# Nanobody variants against a CobE/GbiG C-terminal domain-containing protein

The target was a CobE/GbiG C-terminal domain-containing protein from Actinomycetes.

Target sequence: MIVVGVGASRGVTAEELLDLVQDTLAGLGLELRAVGRLATVEGKGDEEGLVEAARVLGVPLVTHSAAALAAVNVPNPSDAALAAVGTPSVCEAAALIETGAHLLVPKRRSSPSNGPALCTIAVARTAEHPSKENHP

Starting nanobody, numbered sequentially along the chain: EVQLVESGGGLVQAGGSLRLFCAASGFEVDSYIIAWLRQAPGKRREWVALISFKDNVLYADSVKDRFTISRDNAKNTVSLQMNSLKPEDTAIYFCARGLKGYKQLWGQGTQVTVSS

Structure prediction before any mutation:
Amino acid sequence: MIVVGVGASRGVTAEELLDLVQDTLAGLGLELRAVGRLATVEGKGDEEGLVEAARVLGVPLVTHSAAALAAVNVPNPSDAALAAVGTPSVCEAAALIETGAHLLVPKRRSSPSNGPALCTIAVARTAEHPSKENHP
Amino acid sequence: EVQLVESGGGLVQAGGSLRLFCAASGFEVDSYIIAWLRQAPGKRREWVALISFKDNVLYADSVKDRFTISRDNAKNTVSLQMNSLKPEDTAIYFCARGLKGYKQLWGQGTQVTVSS
Repeated sequence: MIVVGVGASRGVTAEELLDLVQDTLAGLGLELRAVGRLATVEGKGDEEGLVEAARVLGVPLVTHSAAALAAVNVPNPSDAALAAVGTPSVCEAAALIETGAHLLVPKRRSSPSNGPALCTIAVARTAEHPSKENHP
Repeated sequence: EVQLVESGGGLVQAGGSLRLFCAASGFEVDSYIIAWLRQAPGKRREWVALISFKDNVLYADSVKDRFTISRDNAKNTVSLQMNSLKPEDTAIYFCARGLKGYKQLWGQGTQVTVSS
């Protein structure tokens, strides 16, 4: 299952986020249907652009506390993110928070044709077992 | 090998309707987000509507409640029904795989002209 971790500024549009997701997965040769969820920090769970992007992809938008995300080691930490939300990288931490997650794409920024980039994503693969794992 | 071909453009009076078609080859339209974009004279290209592989749709505010995007998987086409057309809808309309559309992922466009 693919998890897309999202960091977003207020006012990000669904089309900006969706464009970044589709472009990023195309670069990996992955189909959009491989996405199992979008993940972000608490407080972004009702950001309209994220809600609409999750709806368009047909996946849940999952949130995690800033404290939980702060405990995740990430390759591209940000002092600005740490100061603003209490975690060094929202998108990378949210993508990696599940046990056994592998980062496929580190933090990548959107490239809107007008205005500043309002979102980042990271892409991780998690365990492919949707039910609880059973180990011998 | 990937190709998108738009059709159905033309001249229509304000308040009228028009239906655009996008025929895809080299890929299945139900595996991607397919979008309609438009470019009016002297303006930047803007997205208009999109449909996901799960039939979820999103519209730009400027066309919401007037345009309807749909997909026909059997014909491998996406269409855009445009109602209550206004002169400001005059543009070249493009079908694209995704919202950016690269040149080989874009059709040639179809002209829609709305007269007052």

All structures and binding outcomes here were computed, and none was measured.

## L50I

For this binder, L50I was predicted to hinder binding severely. In the starting design, the first incumbent, CDR2 Leu50 packed against target Leu18 and Val56. The variant had no reliable placement on the target. Isoleucine is equally hydrophobic but branches nearer the backbone, so shape probably mattered here.

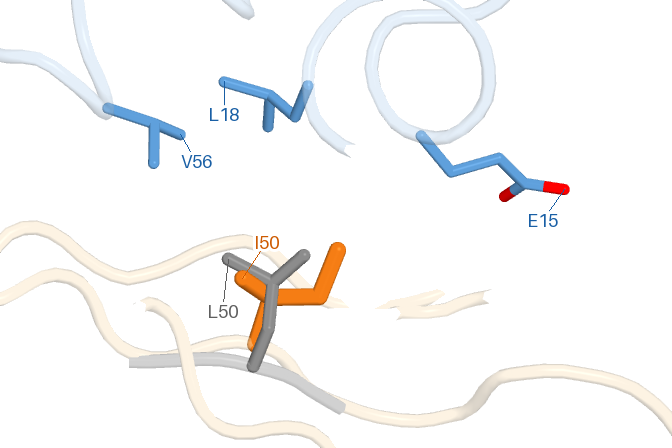
L50I near target Glu15, Leu18 and Val56, with the old side chain gray, the new one orange and target residues blue. Each close-up shows one of several predicted models, with close polar atoms joined by dashes; the text counts only contacts that most of the models share.

## I33T/L99N/K100S

Computed for I33T/L99N/K100S: much weaker binding to the target. CDR1 Ile33 had rested on target Leu18 and Leu32, its backbone hydrogen-bonded to Gln22. In CDR3, Leu99 had lain against target Glu15 and Asp19, while Lys100 held Asp19 through packing, a salt bridge and a backbone hydrogen bond. No dependable complex emerged. Lost nonpolar surface may have contributed, but no replacement was isolated.

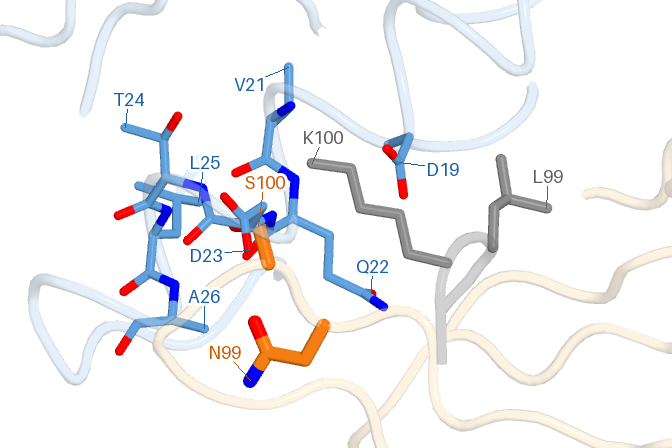
K100S and L99N laid onto the earlier design's pose, near target Asp19, Gln22 and Asp23.

## F53L

The predicted outcome of F53L for engagement of the target was essentially no change. CDR2 Phe53 had packed against target Leu32, Arg33 and Leu57. Leucine kept Leu32 and Arg33 but lost Leu57, while binder Ile33 gained packing on target Gln22. An aromatic ring appeared dispensable, though the incumbent stayed.

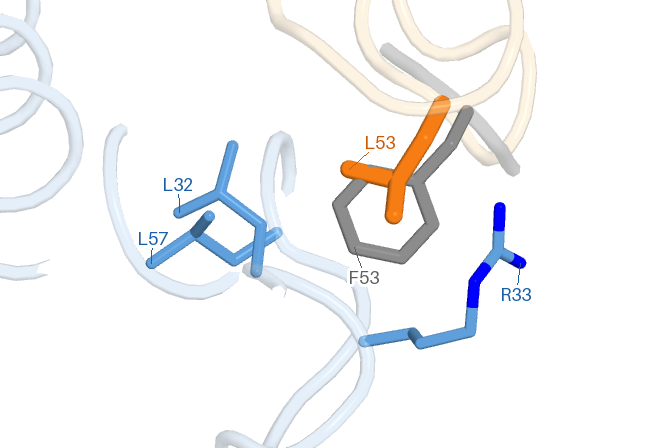
F53L beside target Leu32, Arg33 and Leu57.

## I33L/S52M/N56D

Given I33L/S52M/N56D, the model expected greatly diminished binding. In CDR2, Ser52 had hydrogen-bonded to the backbone of target Val56, and Asn56 to that of Arg55 and Val56. Methionine and aspartate lack side-chain donors for backbone carbonyls, and leucine reshaped Ile33's hydrophobic contact. Any of these could explain why the variant's position was uncertain.

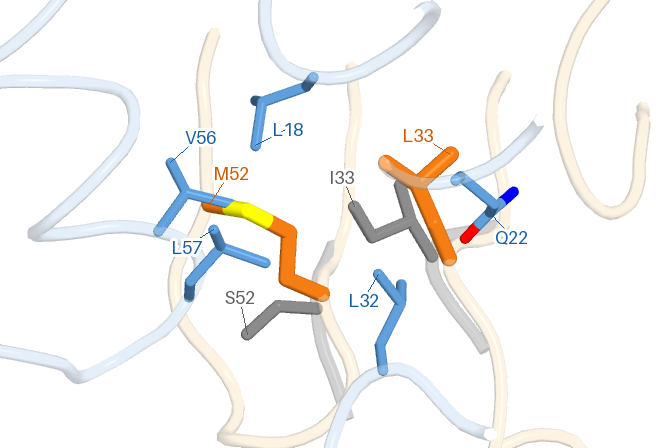
I33L and S52M laid onto the earlier design's pose, near target Leu18, Gln22, Leu32, Val56 and Leu57.

## D30T/F53I/N56I

Once D30T/F53I/N56I was introduced, the modelled interaction weakened sharply, leaving no trustworthy binding geometry. CDR1 Asp30 had bonded to target Arg33 through its own backbone, which threonine could in principle also do. The isoleucines removed Phe53's ring and Asn56's hydrogen-bonding amide. This variant alone could not apportion the loss.

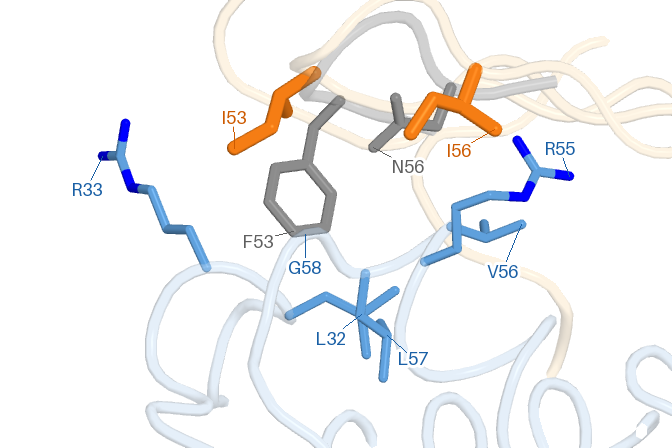
N56I and F53I near target Leu32, Arg33 and Arg55 through Gly58.

## F53I

For this binder, F53I alone was predicted to hinder binding. Ile53 packed on target Leu32 and Arg33 and lost Leu57, just as the tolerated leucine had, so these contacts did not explain the difference. Branching near the backbone may have fitted less well. The loss was milder than in the preceding variant, implicating D30T, N56I or both there as well.

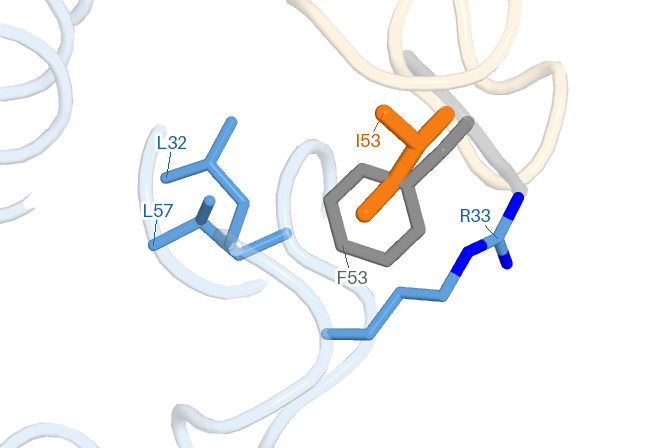
F53I beside target Leu32, Arg33 and Leu57.

## G98E

Computed for G98E: far weaker binding. CDR3 Gly98 had only grazed target Gln22, yet with glutamate the model could not settle on a complex. The replacement added bulk and negative charge near target Asp19 and Asp23. Crowding, repulsion or the loss of glycine's backbone freedom could each have been responsible.

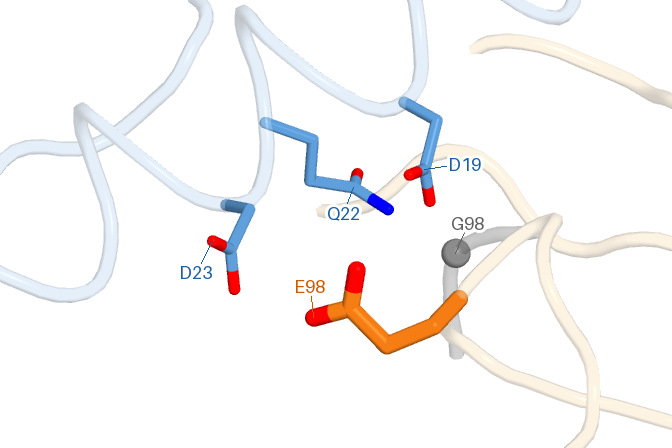
G98E near target Asp19, Gln22 and Asp23.

## S52N

The predicted outcome of S52N was a large loss of engagement. Ser52 had nestled against target Val56 and hydrogen-bonded to its backbone; the variant could not be docked with confidence. Asparagine can also donate hydrogen bonds, so size was the likelier problem, consistent with the earlier variant carrying Met52.

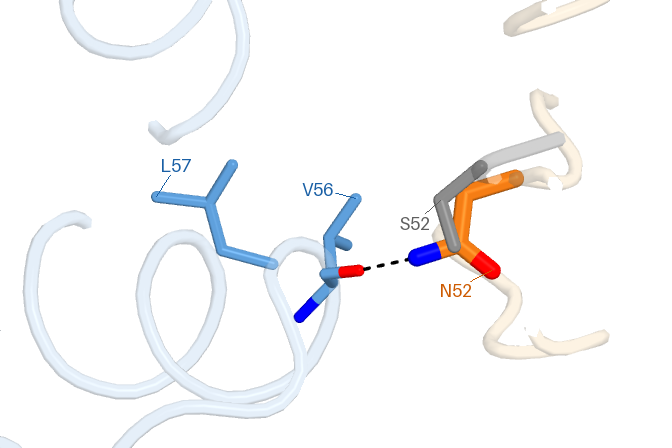
S52N beside target Val56 and Leu57.

## F53R/L58I/G98T

Given F53R/L58I/G98T, the model expected strongly diminished binding and offered no credible arrangement. Arginine put positive charge where Phe53 had packed on target Arg33, and threonine added bulk at Gly98. CDR2 Leu58 had merely skimmed target Ala14, Glu15, Glu52, Arg55 and Val56. The individual effects remained unresolved.

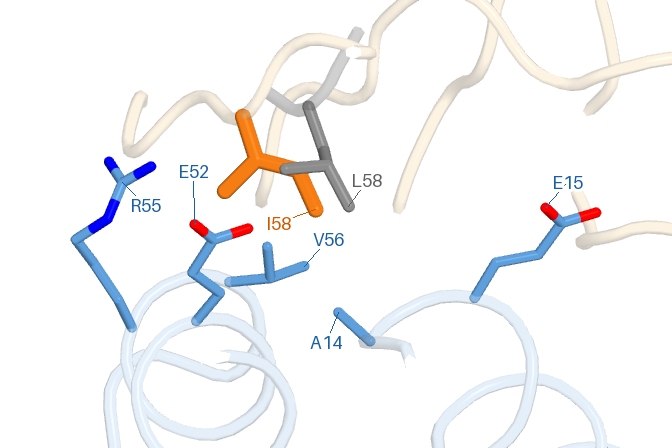
L58I near target Ala14, Glu15, Glu52, Arg55 and Val56.

## Y32I/N56W/V57L

With Y32I/N56W/V57L introduced, the predicted interaction weakened drastically, and the binder's placement became unreliable. CDR1 Tyr32 had brushed target Gln22, and CDR2 Val57 had bonded to target Arg55 through its own backbone. Exchanging Asn56's compact amide for a bulky indole was a plausible cause, though untested alone.

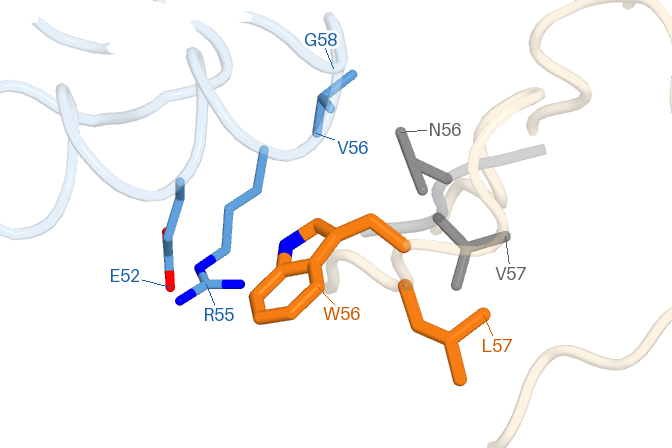
N56W and V57L near target Glu52, Arg55, Val56 and Gly58.

## S31Q/Y32H/K100H

For this binder, S31Q/Y32H/K100H hindered predicted binding. CDR1 Gln31 remained as marginal to target Arg33 as serine had been, and His32 found no stable partner. His100 gave up lysine's salt bridge and backbone bond, scarcely reaching target Asp19.

The binder also lost the backbone bonds from Asp30 to target Arg33 and from Ile33 to Gln22, plus Ile33's packing on Leu18. New packing of binder Leu58 on Val56 and Leu99 on Leu18 apparently did not compensate.

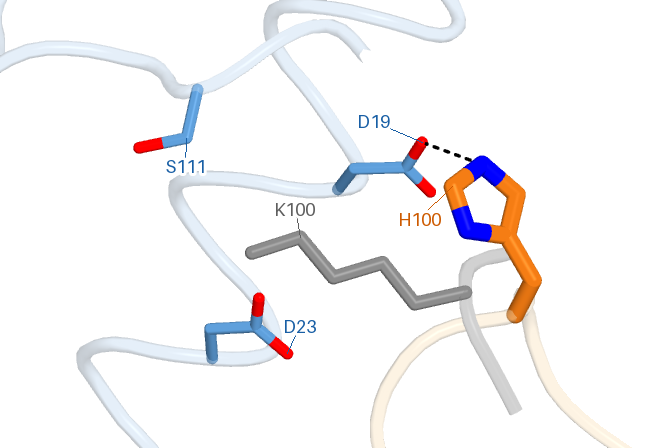
K100H near target Asp19, Asp23 and Ser111.

## K100Y

Computed for K100Y: tighter binding to the target. Tyr100 gave up the salt bridge to target Asp19 but kept the backbone hydrogen bond and packing there, and also reached Ser113 in a target loop. Lysine's charge was therefore dispensable, and the ring's broader surface may have supplied the gain. This variant became the incumbent.

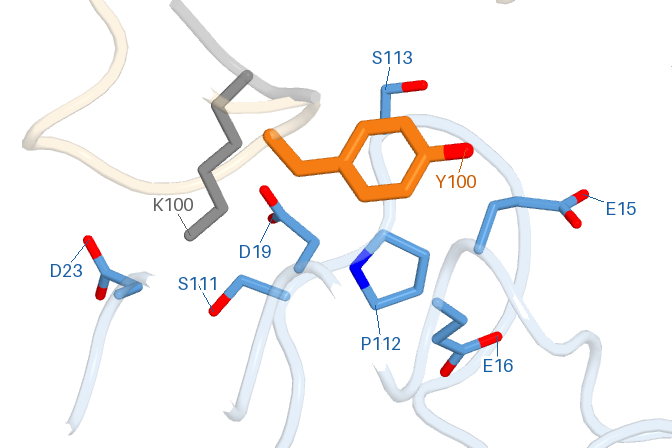
K100Y near target Glu15, Glu16, Asp19, Asp23 and Ser111 through Ser113.

## N56G

The predicted outcome of N56G, made on the new incumbent, was a loss of engagement. Asn56 had packed on target Val56 and hydrogen-bonded to the backbone of Arg55 and Val56; glycine hardly met either. Binder Lys54 also lost its bond to the backbone of target Gly58, suggesting that the amide helped seat the surrounding CDR2 turn.

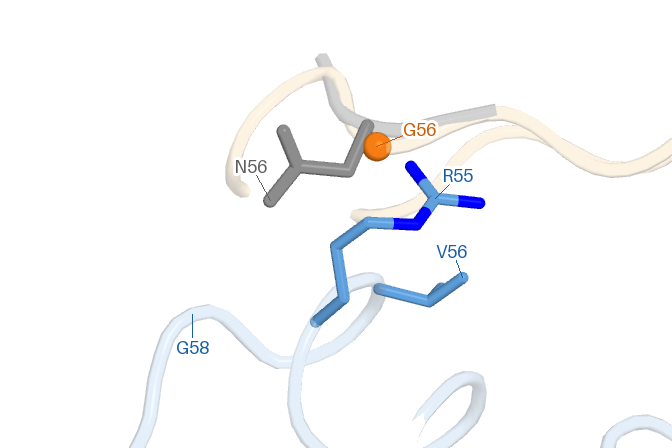
N56G near target Arg55, Val56 and Gly58.

## Y32F/K54V/Y100Q

Given Y32F/K54V/Y100Q, the model expected diminished binding. Phe32 packed on target Gln22 as the incumbent's tyrosine did. Val54 could not reproduce lysine's hydrogen bond to the target Gly58 backbone, and binder Asn56 lost its bond to Val56. Gln100 kept the backbone bond to target Asp19 but shed the packing on Asp19 and Ser113. Either CDR2 or CDR3 could have accounted for the decline.

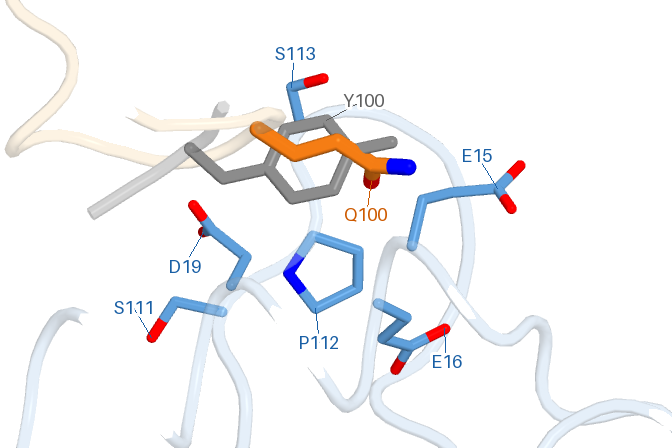
Y100Q near target Glu15, Glu16, Asp19 and Ser111 through Ser113.

## K103N

Once K103N was introduced, the predicted interaction strengthened. CDR3 Lys103 had packed on target Ala26 and bonded to Asp23 only through its own backbone. Asn103 kept those contacts and added hydrogen bonds to Asp23's side chain and backbone, while binder Tyr102 gained a backbone bond to Asp23. A short amide seemed better matched to this helix surface than a long cation. The incumbent now carried K100Y/K103N.

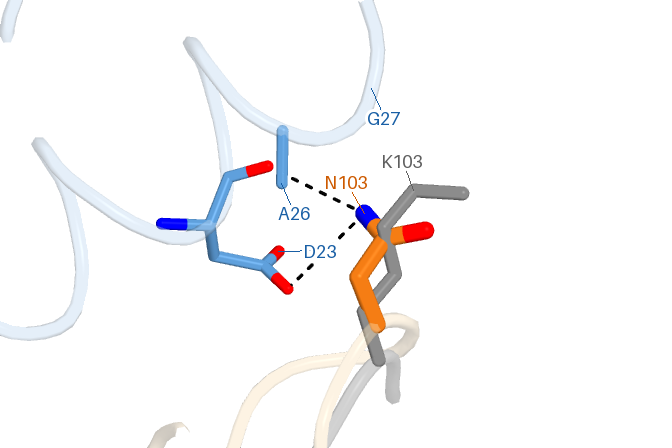
K103N beside target Asp23, Ala26 and Gly27.

## S31D

For this binder, S31D was predicted to be roughly binding-neutral. Ser31 had lain at the fringe of target Glu31 and Leu32, whereas Asp31 formed a salt bridge with target Arg33. The cost of stripping water from both charges may have offset the attraction. The replacement was not kept.

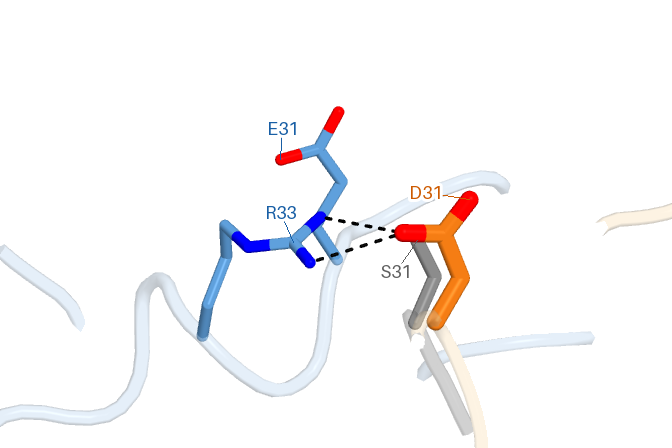
S31D near target Glu31 and Arg33.

## V57T

Computed for V57T: practically unaltered binding. Thr57 kept valine's backbone hydrogen bond to target Arg55, and binder Leu58 picked up packing on target Ala14. A contact made through the main chain would be expected to tolerate a similarly shaped side chain. The incumbent was unchanged.

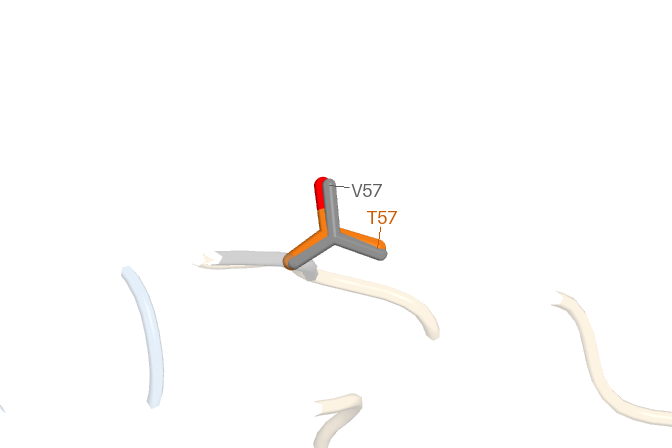
V57T, with no target residue close enough to be drawn.

## V57T/Y100T/Y102P

The predicted outcome of V57T/Y100T/Y102P for engagement of the target was an improvement. Thr57 again preserved the bond to target Arg55. Thr100 lost tyrosine's packing on target Asp19, Pro112 and Ser113, but kept the backbone bond to Asp19 and added another through its hydroxyl. Pro102, lacking an amide hydrogen, lost the backbone bond to target Asp23 and only skirted Asp23 and Arg108.

Elsewhere, binder Leu50 gained packing on target Val56, and Asn103 on Asp23. Binder Trp47's hydrogen bond and Leu99's packing with target Glu15 disappeared, as did Gly101's backbone bond to Asp19.

Since V57T alone had been neutral, the gain probably arose in CDR3, from the hydroxyl bond, a proline-stiffened loop or both. All of these replacements were carried forward.

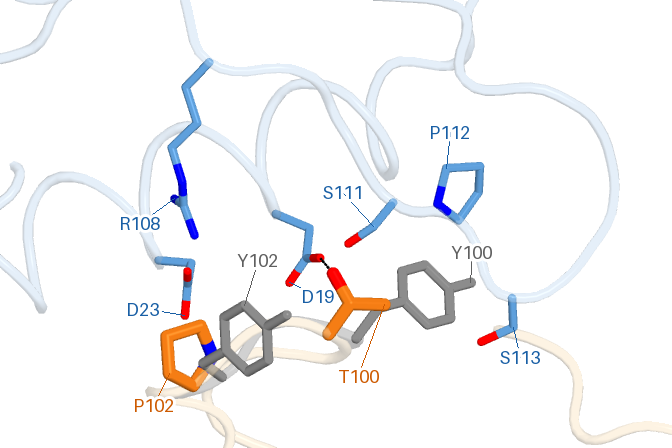
Y100T and Y102P near target Asp19, Asp23, Arg108 and Ser111 through Ser113.

## Final design and target preferences

This variant was the best overall, differing from the start by V57T/K100T/Y102P/K103N. It had a confidently modelled interface and far better predicted binding than the starting design.

Final sequence: EVQLVESGGGLVQAGGSLRLFCAASGFEVDSYIIAWLRQAPGKRREWVALISFKDNTLYADSVKDRFTISRDNAKNTVSLQMNSLKPEDTAIYFCARGLTGPNQLWGQGTQVTVSS

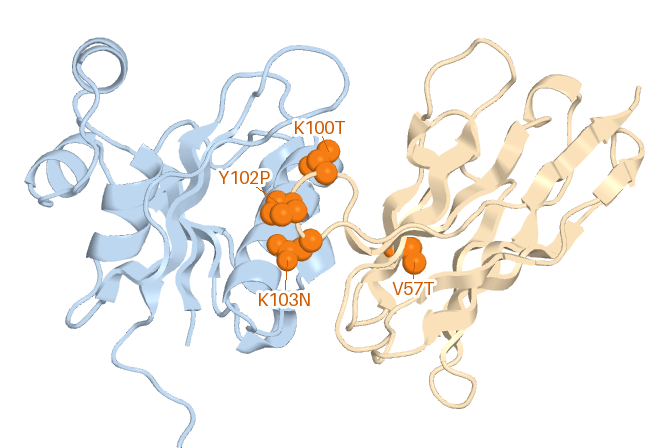
The whole final complex, with the target pale blue, the binder pale orange and side chains that differ from the start as orange spheres.

The predictions favored closely fitted hydrophobic side chains over target Leu18, Leu32 and Val56. Binder Leu50 and Ile33 supplied these, with phenylalanine or leucine at position 53 against target Leu32 and Arg33. Along the target backbone from Arg55 to Gly58, they favored the hydrogen-bond donors of binder Ser52, Lys54 and Asn56, while position 57 accepted valine or threonine.

At target Asp19 and Asp23, the models preferred neutral residues to the original lysines: asparagine at binder position 103, and tyrosine at 100 or, alongside Pro102, threonine. Backbone bonds from binder Leu99 and Thr100 to Asp19, Ile33 to Gln22 and Asp30 to Arg33 also supported the final interface. Framework Trp47 and Arg44 met target Glu15 and Asn114, though neither was varied.

The predictions argued against isoleucine at binder positions 50 and 53, enlarging Ser52, removing Asn56's amide and putting glutamate at Gly98. An added salt bridge to target Arg33 brought no computed benefit. Overall, they favored snug shape and short-range hydrogen bonds over added charge pairing.